# Side-chain edits at the interface of a minibinder and a DUF3515 protein

The surface covered by the binder lies on a DUF3515 domain-containing protein from Streptomycetaceae. It comprises an exposed strand edge, the neighbouring sheet face, a proline-containing loop and a short helical stretch. A 70-residue minibinder meets it mainly with a helix and a strand. All structures and outcomes here come from computational prediction, not measurement, and real binding may differ.

Target sequence: MRHRNHRPRFRTWFWSAPLCAAGLLLSLTGCSGGAVDTEPPPSPDGATARLCKALHRALPDKVNGLERRGTDPDSDLTAAWGGKPVVLRCGVPLPSELTPGTEDYNPSAPSVGANGVYWLPRKSREGVRFVTVEREANVEVWVPRDYAPGYPDALLDLADAVKKTVPERL

Starting binder sequence: DLAREVEVEGRRAAPERDPDGEIYYEFANFSAELDNVLRTAALVQAKLGAPVRAVLPDGRVRFTVRDAAQ

Co-folded model of the target and the binder:
């Protein structure tokens, strides 16, 4: 009984080599999620835009354990993390609650501080919008409802980047 | 002196000072859930007649008294 070895090993080697290249292409295409659709980037002045570009370079790869993703539109003024994303928009207008003379003006609105960076929260059914207070650029962070219990860690993870790049308004 | 305990929603907190000398209040068994934080900050502000900020150190919430200069 010797007919089991009529196929030498060297023929299987030729057969498998071309197919391995196709497998490498599949791994390149399967590794990343698409960009996150965001609201249009803000339109700040040149000085604010410069601060926001520095912030964008300093932002962490993870926020609240969520991986950083690209944004659509692609912009140095936006960043996103996760599948239901945490979304940052730098250079937003001053919220009406902080703008003297508006009907919404509320100088007593409580702020929430994390590692020396303070934020004004605004809740909705879909999540929470945090905007930095008393800094030279208004940085907005959207935290979806599903991640809202983790908001302290999200703000802590962002604090160092904000402190390094966006000075307090004196 | 001006050591003033606050009581909000049946919970008491005594004033403490951080290393920078700022007065803060911390409640035992306090949830950092955002509605709870914001409601409590508003109640402490009303009791003190002064602006209050919520500071989120590692898993705890401190309500610090702030004037407009800070």
């Amino acid at each position: 009984m010797r007919h089991r070895n009529h196929r030498p090993r060297f023929r299987t080697w030729f057969w498998s080599a071309p197919l391995c290249a196709a497998g490498l292409l599949l791994s390149l295409t399967g590794c990343s999620g698409g960009a996150v659709d965001t609201e249009p980037p803000p339109s700040p002045d040149g000085a604010t835009a410069r601060l926001c570009k520095a912030l964008h370079r300093a932002l962490p790869d993870k926020v609240n354990g969520l991986e950083r993703r690209g944004t659509d539109p692609d912009s140095d003024l936006t960043a996103a993390w996760g599948g239901k994303p945490v979304v940052l928009r730098c250079g937003v207008p001053l919220p009406s609650e902080l703008t003297p003379g508006t009907e919404d003006y509320n100088p007593s609105a409580p702020s929430v501080g994390a590692n020396g960076v303070y934020w004004l929260p605004r809740k909705s059914r879909e999540g929470v919008r945090f905007v930095t207070v008393e800094r030279e650029a208004n940085v907005e962070v959207w935290v979806p409802r599903d991640y809202a219990p983790g908001y302290p860690d999200a703000l802590l993870d962002l604090a160092d980047a904000v402190k390094k790049t966006v000075p307090e308004r004196l | 002196d001006l050591a003033r305990e606050v009581e909000v929603e049946g919970r008491r907190a005594a004033p403490e000072r951080d290393p920078d000398g700022e007065i803060y209040y911390e409640f035992a068994n306090f949830s950092a859930e955002l509605d709870n934080v914001l409601r409590t900050a508003a109640l402490v502000q009303a009791k003190l007649g002064a602006p209050v900020r919520a500071v989120l150190p590692d898993g705890r919430v401190r309500f610090t008294v702030r004037d407009a200069a800070q």

Each round edits the working design, the best binder so far, and is judged against it. Edited residues always belong to the binder, and the partners they contact belong to the target.

## 1. L34A, D35K and R53Q

In the binder's helix, L34 rests against target P121, K123, V128 and Y151, while D35 forms a salt bridge with K123. On the binder's strand, R53 lies against Y118. With these edits, binding is predicted to weaken greatly, and no reliable pose emerges. Alanine probably leaves a hydrophobic cavity, and lysine faces a like charge.

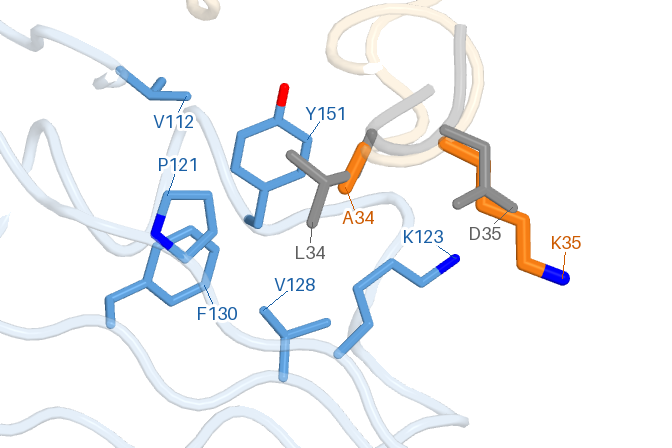
L34A and D35K, laid onto the earlier pose near target P121, K123, V128 and Y151, with old side chains gray, new ones orange and target residues blue. Each close-up shows one of several predicted models, with close polar atoms joined by dashes; a bond that most other predictions lack is treated as absent in the text.

## 2. L34F, Q45M and V52A

Besides replacing L34, this round changes helix residue Q45, which hydrogen-bonds to the backbone of target S108, and strand residue V52, which grazes P110 and S111. The variant is expected to bind far less tightly and cannot be placed with confidence. Phenylalanine may fit the leucine site poorly, and methionine cannot donate glutamine's hydrogen bond.

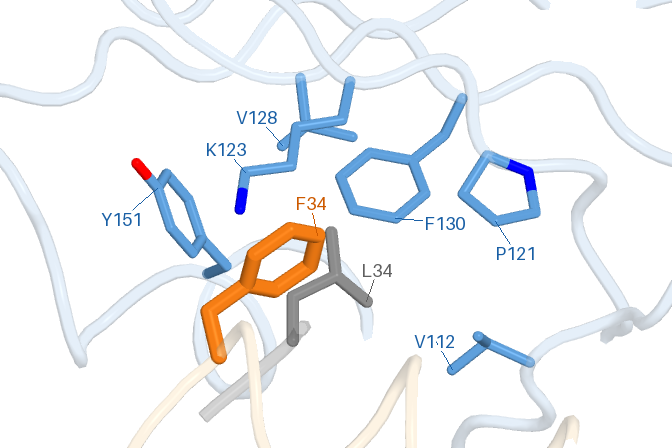
L34F among target P121, K123, V128, F130 and Y151.

## 3. E33W, L34E and A54W

Loop residue E33, beside L34, brushes target K123 and Y151. A54 pairs its backbone with S111 and G113 at the target's strand edge. According to the prediction, the variant binds much worse, with no dependable pose. Placing a carboxylate in the largely nonpolar site of L34 is a likely cost, although either tryptophan could contribute.

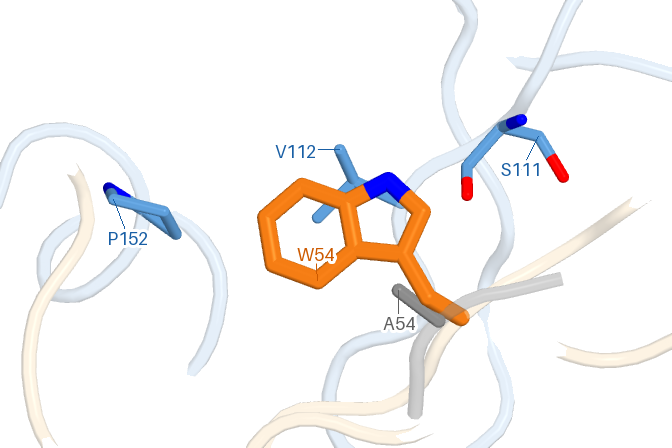
A54W beside target S111, V112 and P152.

## 4. L34Y, D35T and V37T

These helix edits replace L34, the salt-bridging D35, and V37, which lightly touches target Y151. Predicted affinity decreases sharply, and the binder's placement is uncertain. Threonine cannot supply the charge that pairs with K123, and tyrosine may be too large or polar for position 34.

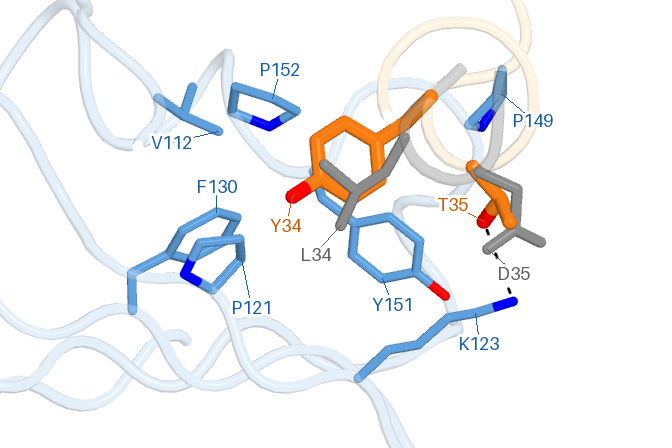
L34Y and D35T near target P121, K123, F130 and Y151.

## 5. E33Y, L56M and R66I

Strand residue L56 sits against target V112, Y151 and P152 and shares a backbone hydrogen bond with G113. Loop residue R66 forms a salt bridge with E134, while E33 is peripheral. The computed affinity is far down, without a trustworthy pose. Flexible methionine may anchor the strand less well, but its effect cannot be separated from the others.

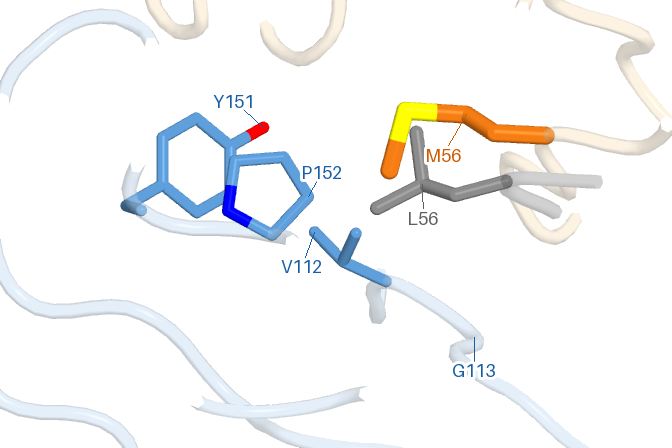
L56M beside target V112, G113, Y151 and P152.

## 6. D18N, L56F and R66L

D18 has no steady target contact, whereas L56 supports the strand pairing and R66 reaches target E134. The modelled interface is plausibly about as stable as before, and the edits are not kept. F56 contacts V112, G113, Y151 and P152 but lacks the backbone bond to G113. The E134 salt bridge also disappears, which suggests that it is dispensable.

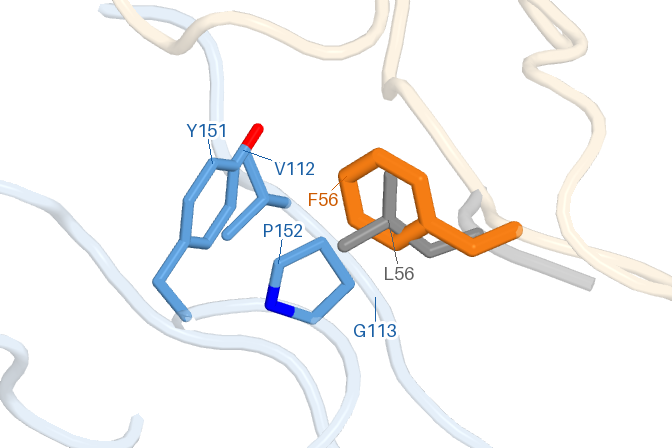
L56F against target V112, G113, Y151 and P152.

## 7. L38W, V52Q and A54L

Helix residue L38 rests on target P121, V52 skims P110 and S111, and A54 bonds to the strand edge. Once all are enlarged, binding is expected to weaken severely, and no credible pose is found. The added bulk may hold the helix and strand away from the target.

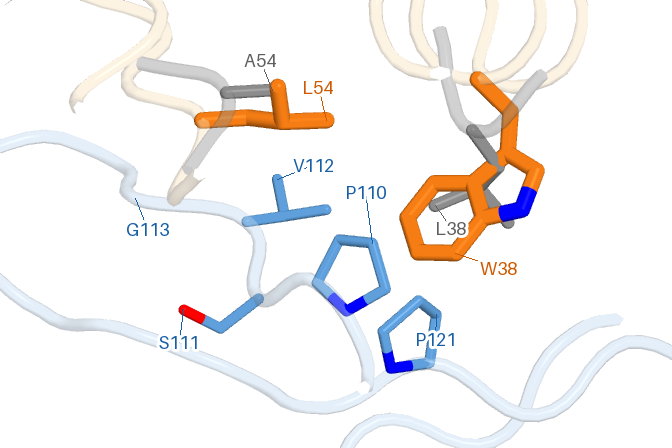
A54L and L38W near target P110, S111, V112, G113 and P121.

## 8. D35Y, R53L and A54T

The original residues pair with target K123, cover Y118 and bond to the strand edge, respectively. This variant is predicted to bind much less tightly, in no well-defined position. Losing the charge at position 35 is one possible cause, though the strand edits may matter as much.

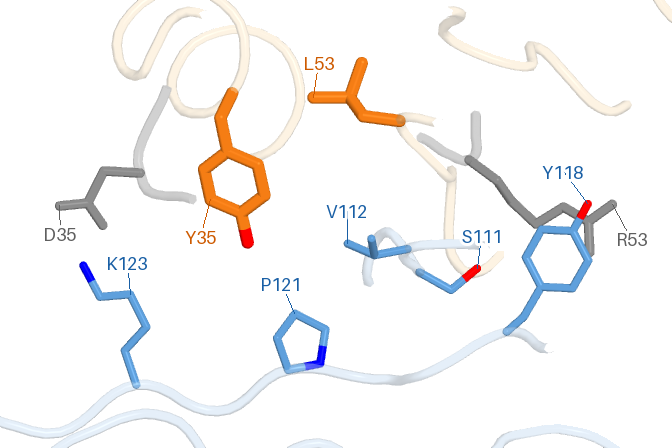
D35Y and R53L, laid onto the earlier pose near target Y118, P121 and K123.

## 9. A32Y, E33D and A54E

The backbone of loop residue A32 hydrogen-bonds to target Y151, which E33 only brushes, and A54 pairs with S111 and G113. The prediction has the variant binding far worse and leaves its pose unresolved. Tyrosine may disturb the loop, and glutamate may be hard to solvate beside the paired strands.

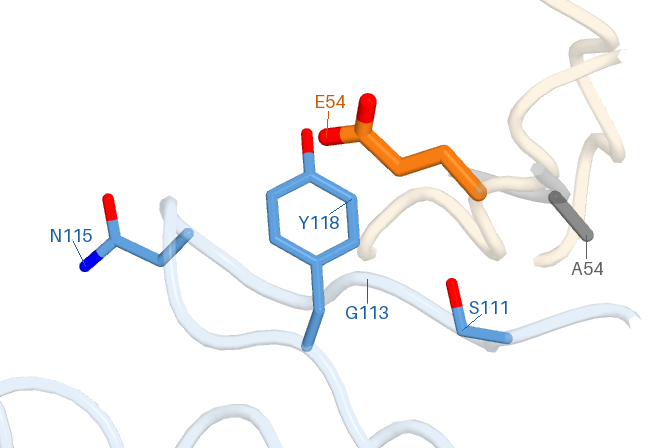
A54E, laid onto the earlier pose near target S111, G113, N115 and Y118.

## 10. L38I, L56Y and R66Y

L38 touches target P121, L56 meets V112, Y151 and P152, and R66 pairs with E134. Modelled affinity decreases substantially. I38 keeps P121, and Y56 keeps V112, P152 and the G113 bond, but Y66 has no steady partner. Position 56 loses Y151, as does the backbone of A32, and L34 loses K123. The binder appears to have loosened around Y151.

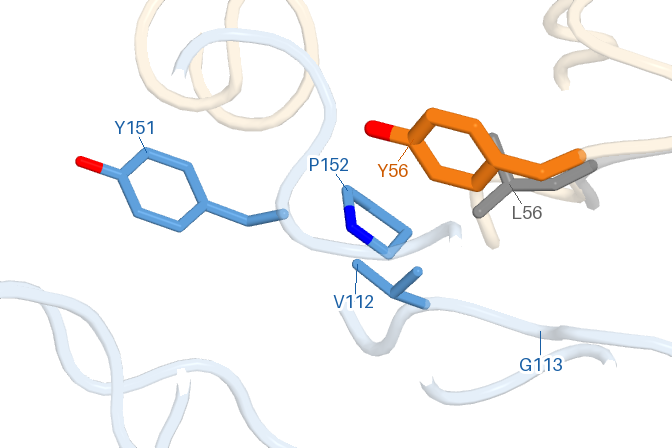
L56Y beside target V112, G113, Y151 and P152.

## 11. G21D, L56F and T64I

G21 and T64 lie in binder strands without steady target contacts, while L56 occupies the site by target Y151. The affinity prediction is sharply down. F56 touches only V112 and P152, and A32 loses its Y151 bond. V55 gains G113, I64 grazes Y118, and D21 contacts nothing steadily. Since L56F was tolerated in round 6, its companions are suspect, perhaps because replacing glycine strains the fold.

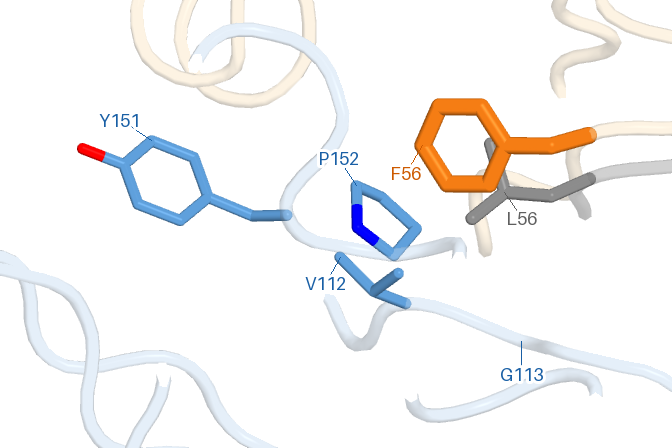
L56F near target V112, G113, Y151 and P152.

## 12. A54F, L56V and Q70N

A54 and L56 both bond to the target's strand edge, and terminal Q70 has no steady contact. The predicted interface is plausibly much less stable. F54 keeps its backbone bonds and lies against S111 and V112, so a large residue can fit here, and V55 gains G113. However, V56 retains only P152, and A32 loses its Y151 bond. Valine may be too short to span the site.

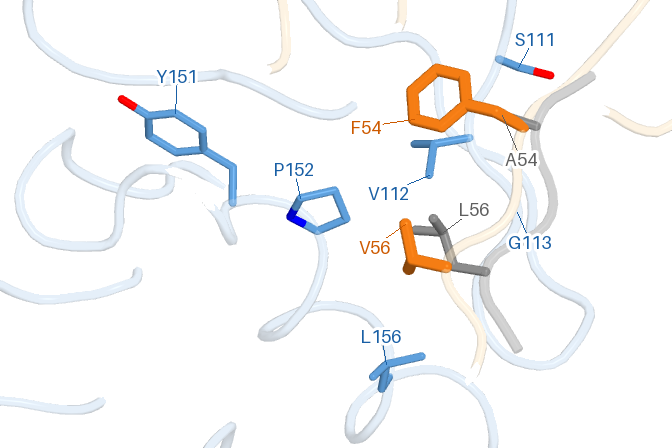
A54F and L56V near target S111, V112, G113, Y151 and P152.

## 13. D35Y, A41L and V55S

D35 pairs with target K123, helix residue A41 touches P110, and strand residue V55 rests on Y118. If these edits are introduced, binding is predicted to weaken markedly, with no reliable placement. The salt bridge is again forfeited, and serine offers the ring of Y118 little nonpolar surface.

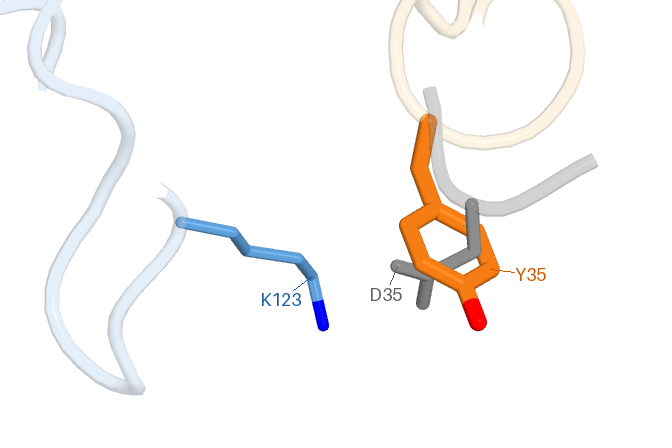
D35Y beside target K123.

## 14. E33R, L34K and L56M

E33 and L34 both touch target K123, and both leucines contact Y151. The variant is computed to bind far less tightly, and its pose remains doubtful. The new positive charges may repel K123, and lysine at position 34 brings a charge into mostly hydrophobic surroundings.

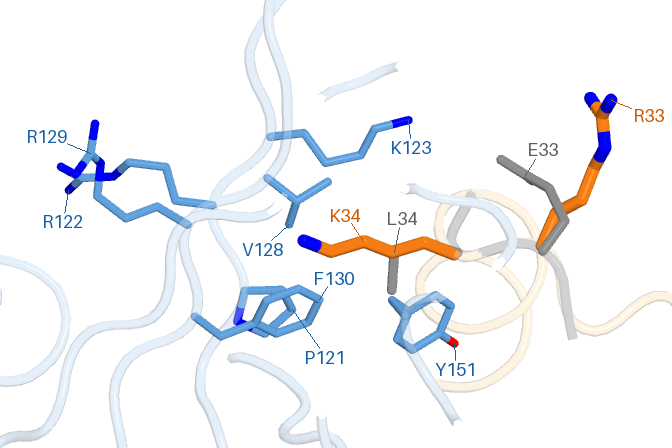
L34K and E33R, laid onto the earlier pose near target P121, K123, V128 and Y151.

## 15. L34S, A54L and L56R

This round replaces both leucines flanking target Y151, together with A54 at the strand edge. By the prediction, the variant binds much worse and adopts no convincing pose. Small, polar serine and charged arginine probably strip the hydrophobic support from both helix and strand.

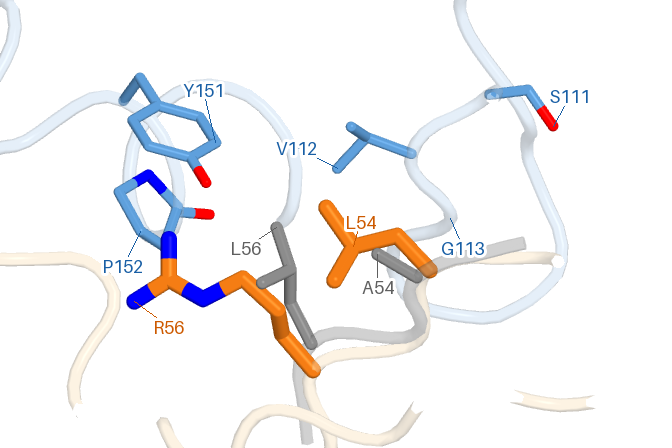
A54L and L56R, laid onto the earlier pose near target S111, V112, Y151 and P152.

## 16. A32S, E33R and V55I

A32 bonds to target Y151, E33 brushes K123 and Y151, and V55 lies on Y118. Expected affinity falls steeply. S32 merely grazes Y151, without the hydrogen bond, R33 has no steady contact, and I55 only skims G113 and Y118. The loop and strand both seem less well seated, although the contacts do not reveal which edit is responsible.

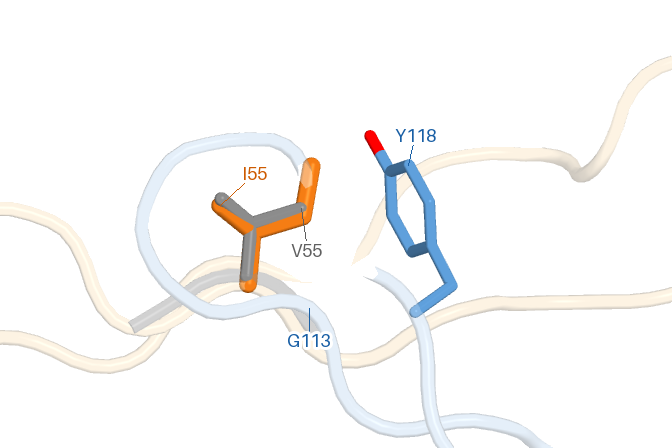
V55I beside target G113 and Y118.

## 17. D35Q, A54K and V55T

The residues replaced provide the salt bridge to target K123, backbone bonds to S111 and G113, and contact with Y118. Computed affinity is far down, and no pose is secure. Glutamine lacks the negative charge, while lysine and threonine add polarity where the strands meet, possibly making that surface harder to bury.

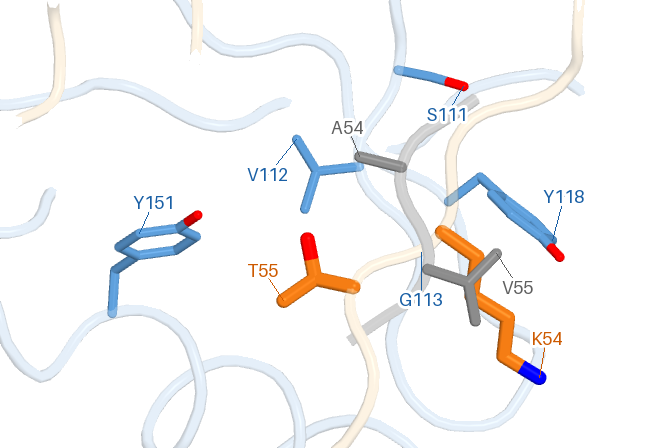
A54K and V55T near target S111, V112, G113 and Y118.

## 18. E33S, A41R and L56F

E33 brushes target K123 and Y151, A41 touches P110, and L56 contacts V112, Y151 and P152. The modelled interface is plausibly more stable, and this variant becomes the working design.

F56 keeps the leucine's contacts and its G113 bond, reaches L156 and adds a backbone bond with N115. R41 lies against P110, and S33 grazes only Y151. L38 shifts from P121 to P110, while the bonds from Q45 to S108 and from A54 to S111 are lost. The ring may fill its site more fully, but L56F has also appeared in neutral and much poorer variants, so the gain belongs to the combination.

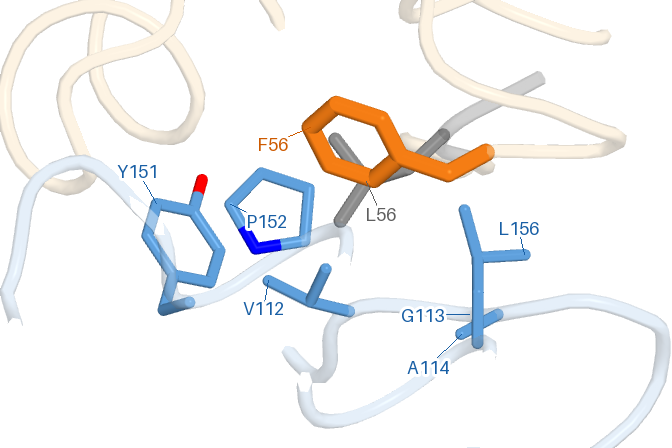
L56F among target V112, G113, A114, Y151, P152 and L156.

## 19. R11L, A28E and A32T

R11, in a strand, and A28, in a loop, have no steady target contact, while A32 bonds through its backbone to target Y151. With these edits, binding is predicted to improve, and they are carried forward. T32 preserves the bond, L11 and E28 still have no steady partners, and L38 regains P121. These small changes do not clearly explain the gain, which may reflect better positioning of the loop and helix.

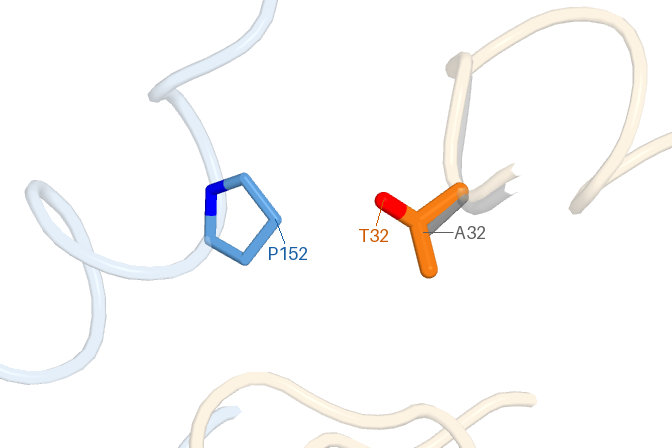
A32T near target P152.

## The final design

The best design overall comes from round 19 and carries R11L, A28E, A32T, E33S, A41R and L56F. It is predicted to bind better than the starting binder, with a confidently modelled interface.

Final binder sequence: DLAREVEVEGLRAAPERDPDGEIYYEFENFSTSLDNVLRTRALVQAKLGAPVRAVFPDGRVRFTVRDAAQ

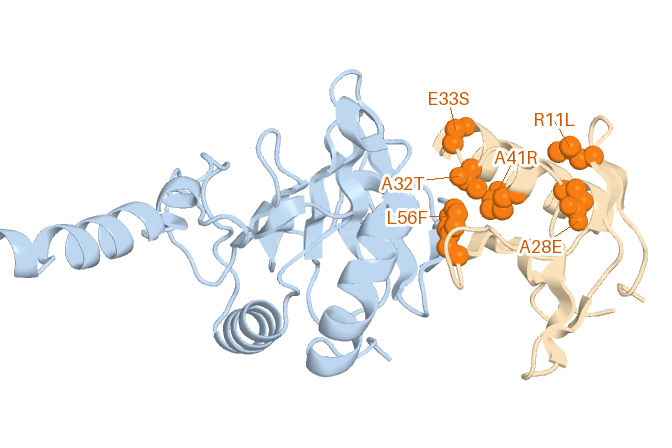
The final complex, with the target pale blue, the binder pale orange and side chains that differ from the start as orange spheres.

## What the target wants from a binder

Because edits always came in groups, preferences at single positions remain inferences. The predictions favor hydrophobic residues on either side of target Y151. One is leucine at binder position 34, which in the final design contacts P121, K123, V128, F130 and Y151. Every variant replacing it loses a dependable pose, as does every variant removing D35, the salt-bridge partner of K123. The other is at position 56, where leucine serves and phenylalanine, with suitable companions, reaches Y151, P152 and L156.

The predictions also favor backbone pairing of binder positions 54 and 56 with target G113 and N115, with alanine at 54 and with R53 and V55 covering Y118. Alanine or threonine at 32 preserves the bond to Y151, which is missing from every much poorer variant that retains a pose. L38 covers P110 and P121, and arginine is accommodated at 41 against P110. The bonds to target S108 and E134 appear expendable.

The changes to avoid, on these predictions, are replacing L34, removing the negative charge at 35, putting short or charged side chains at 56, and adding polar ones at 54 and 55.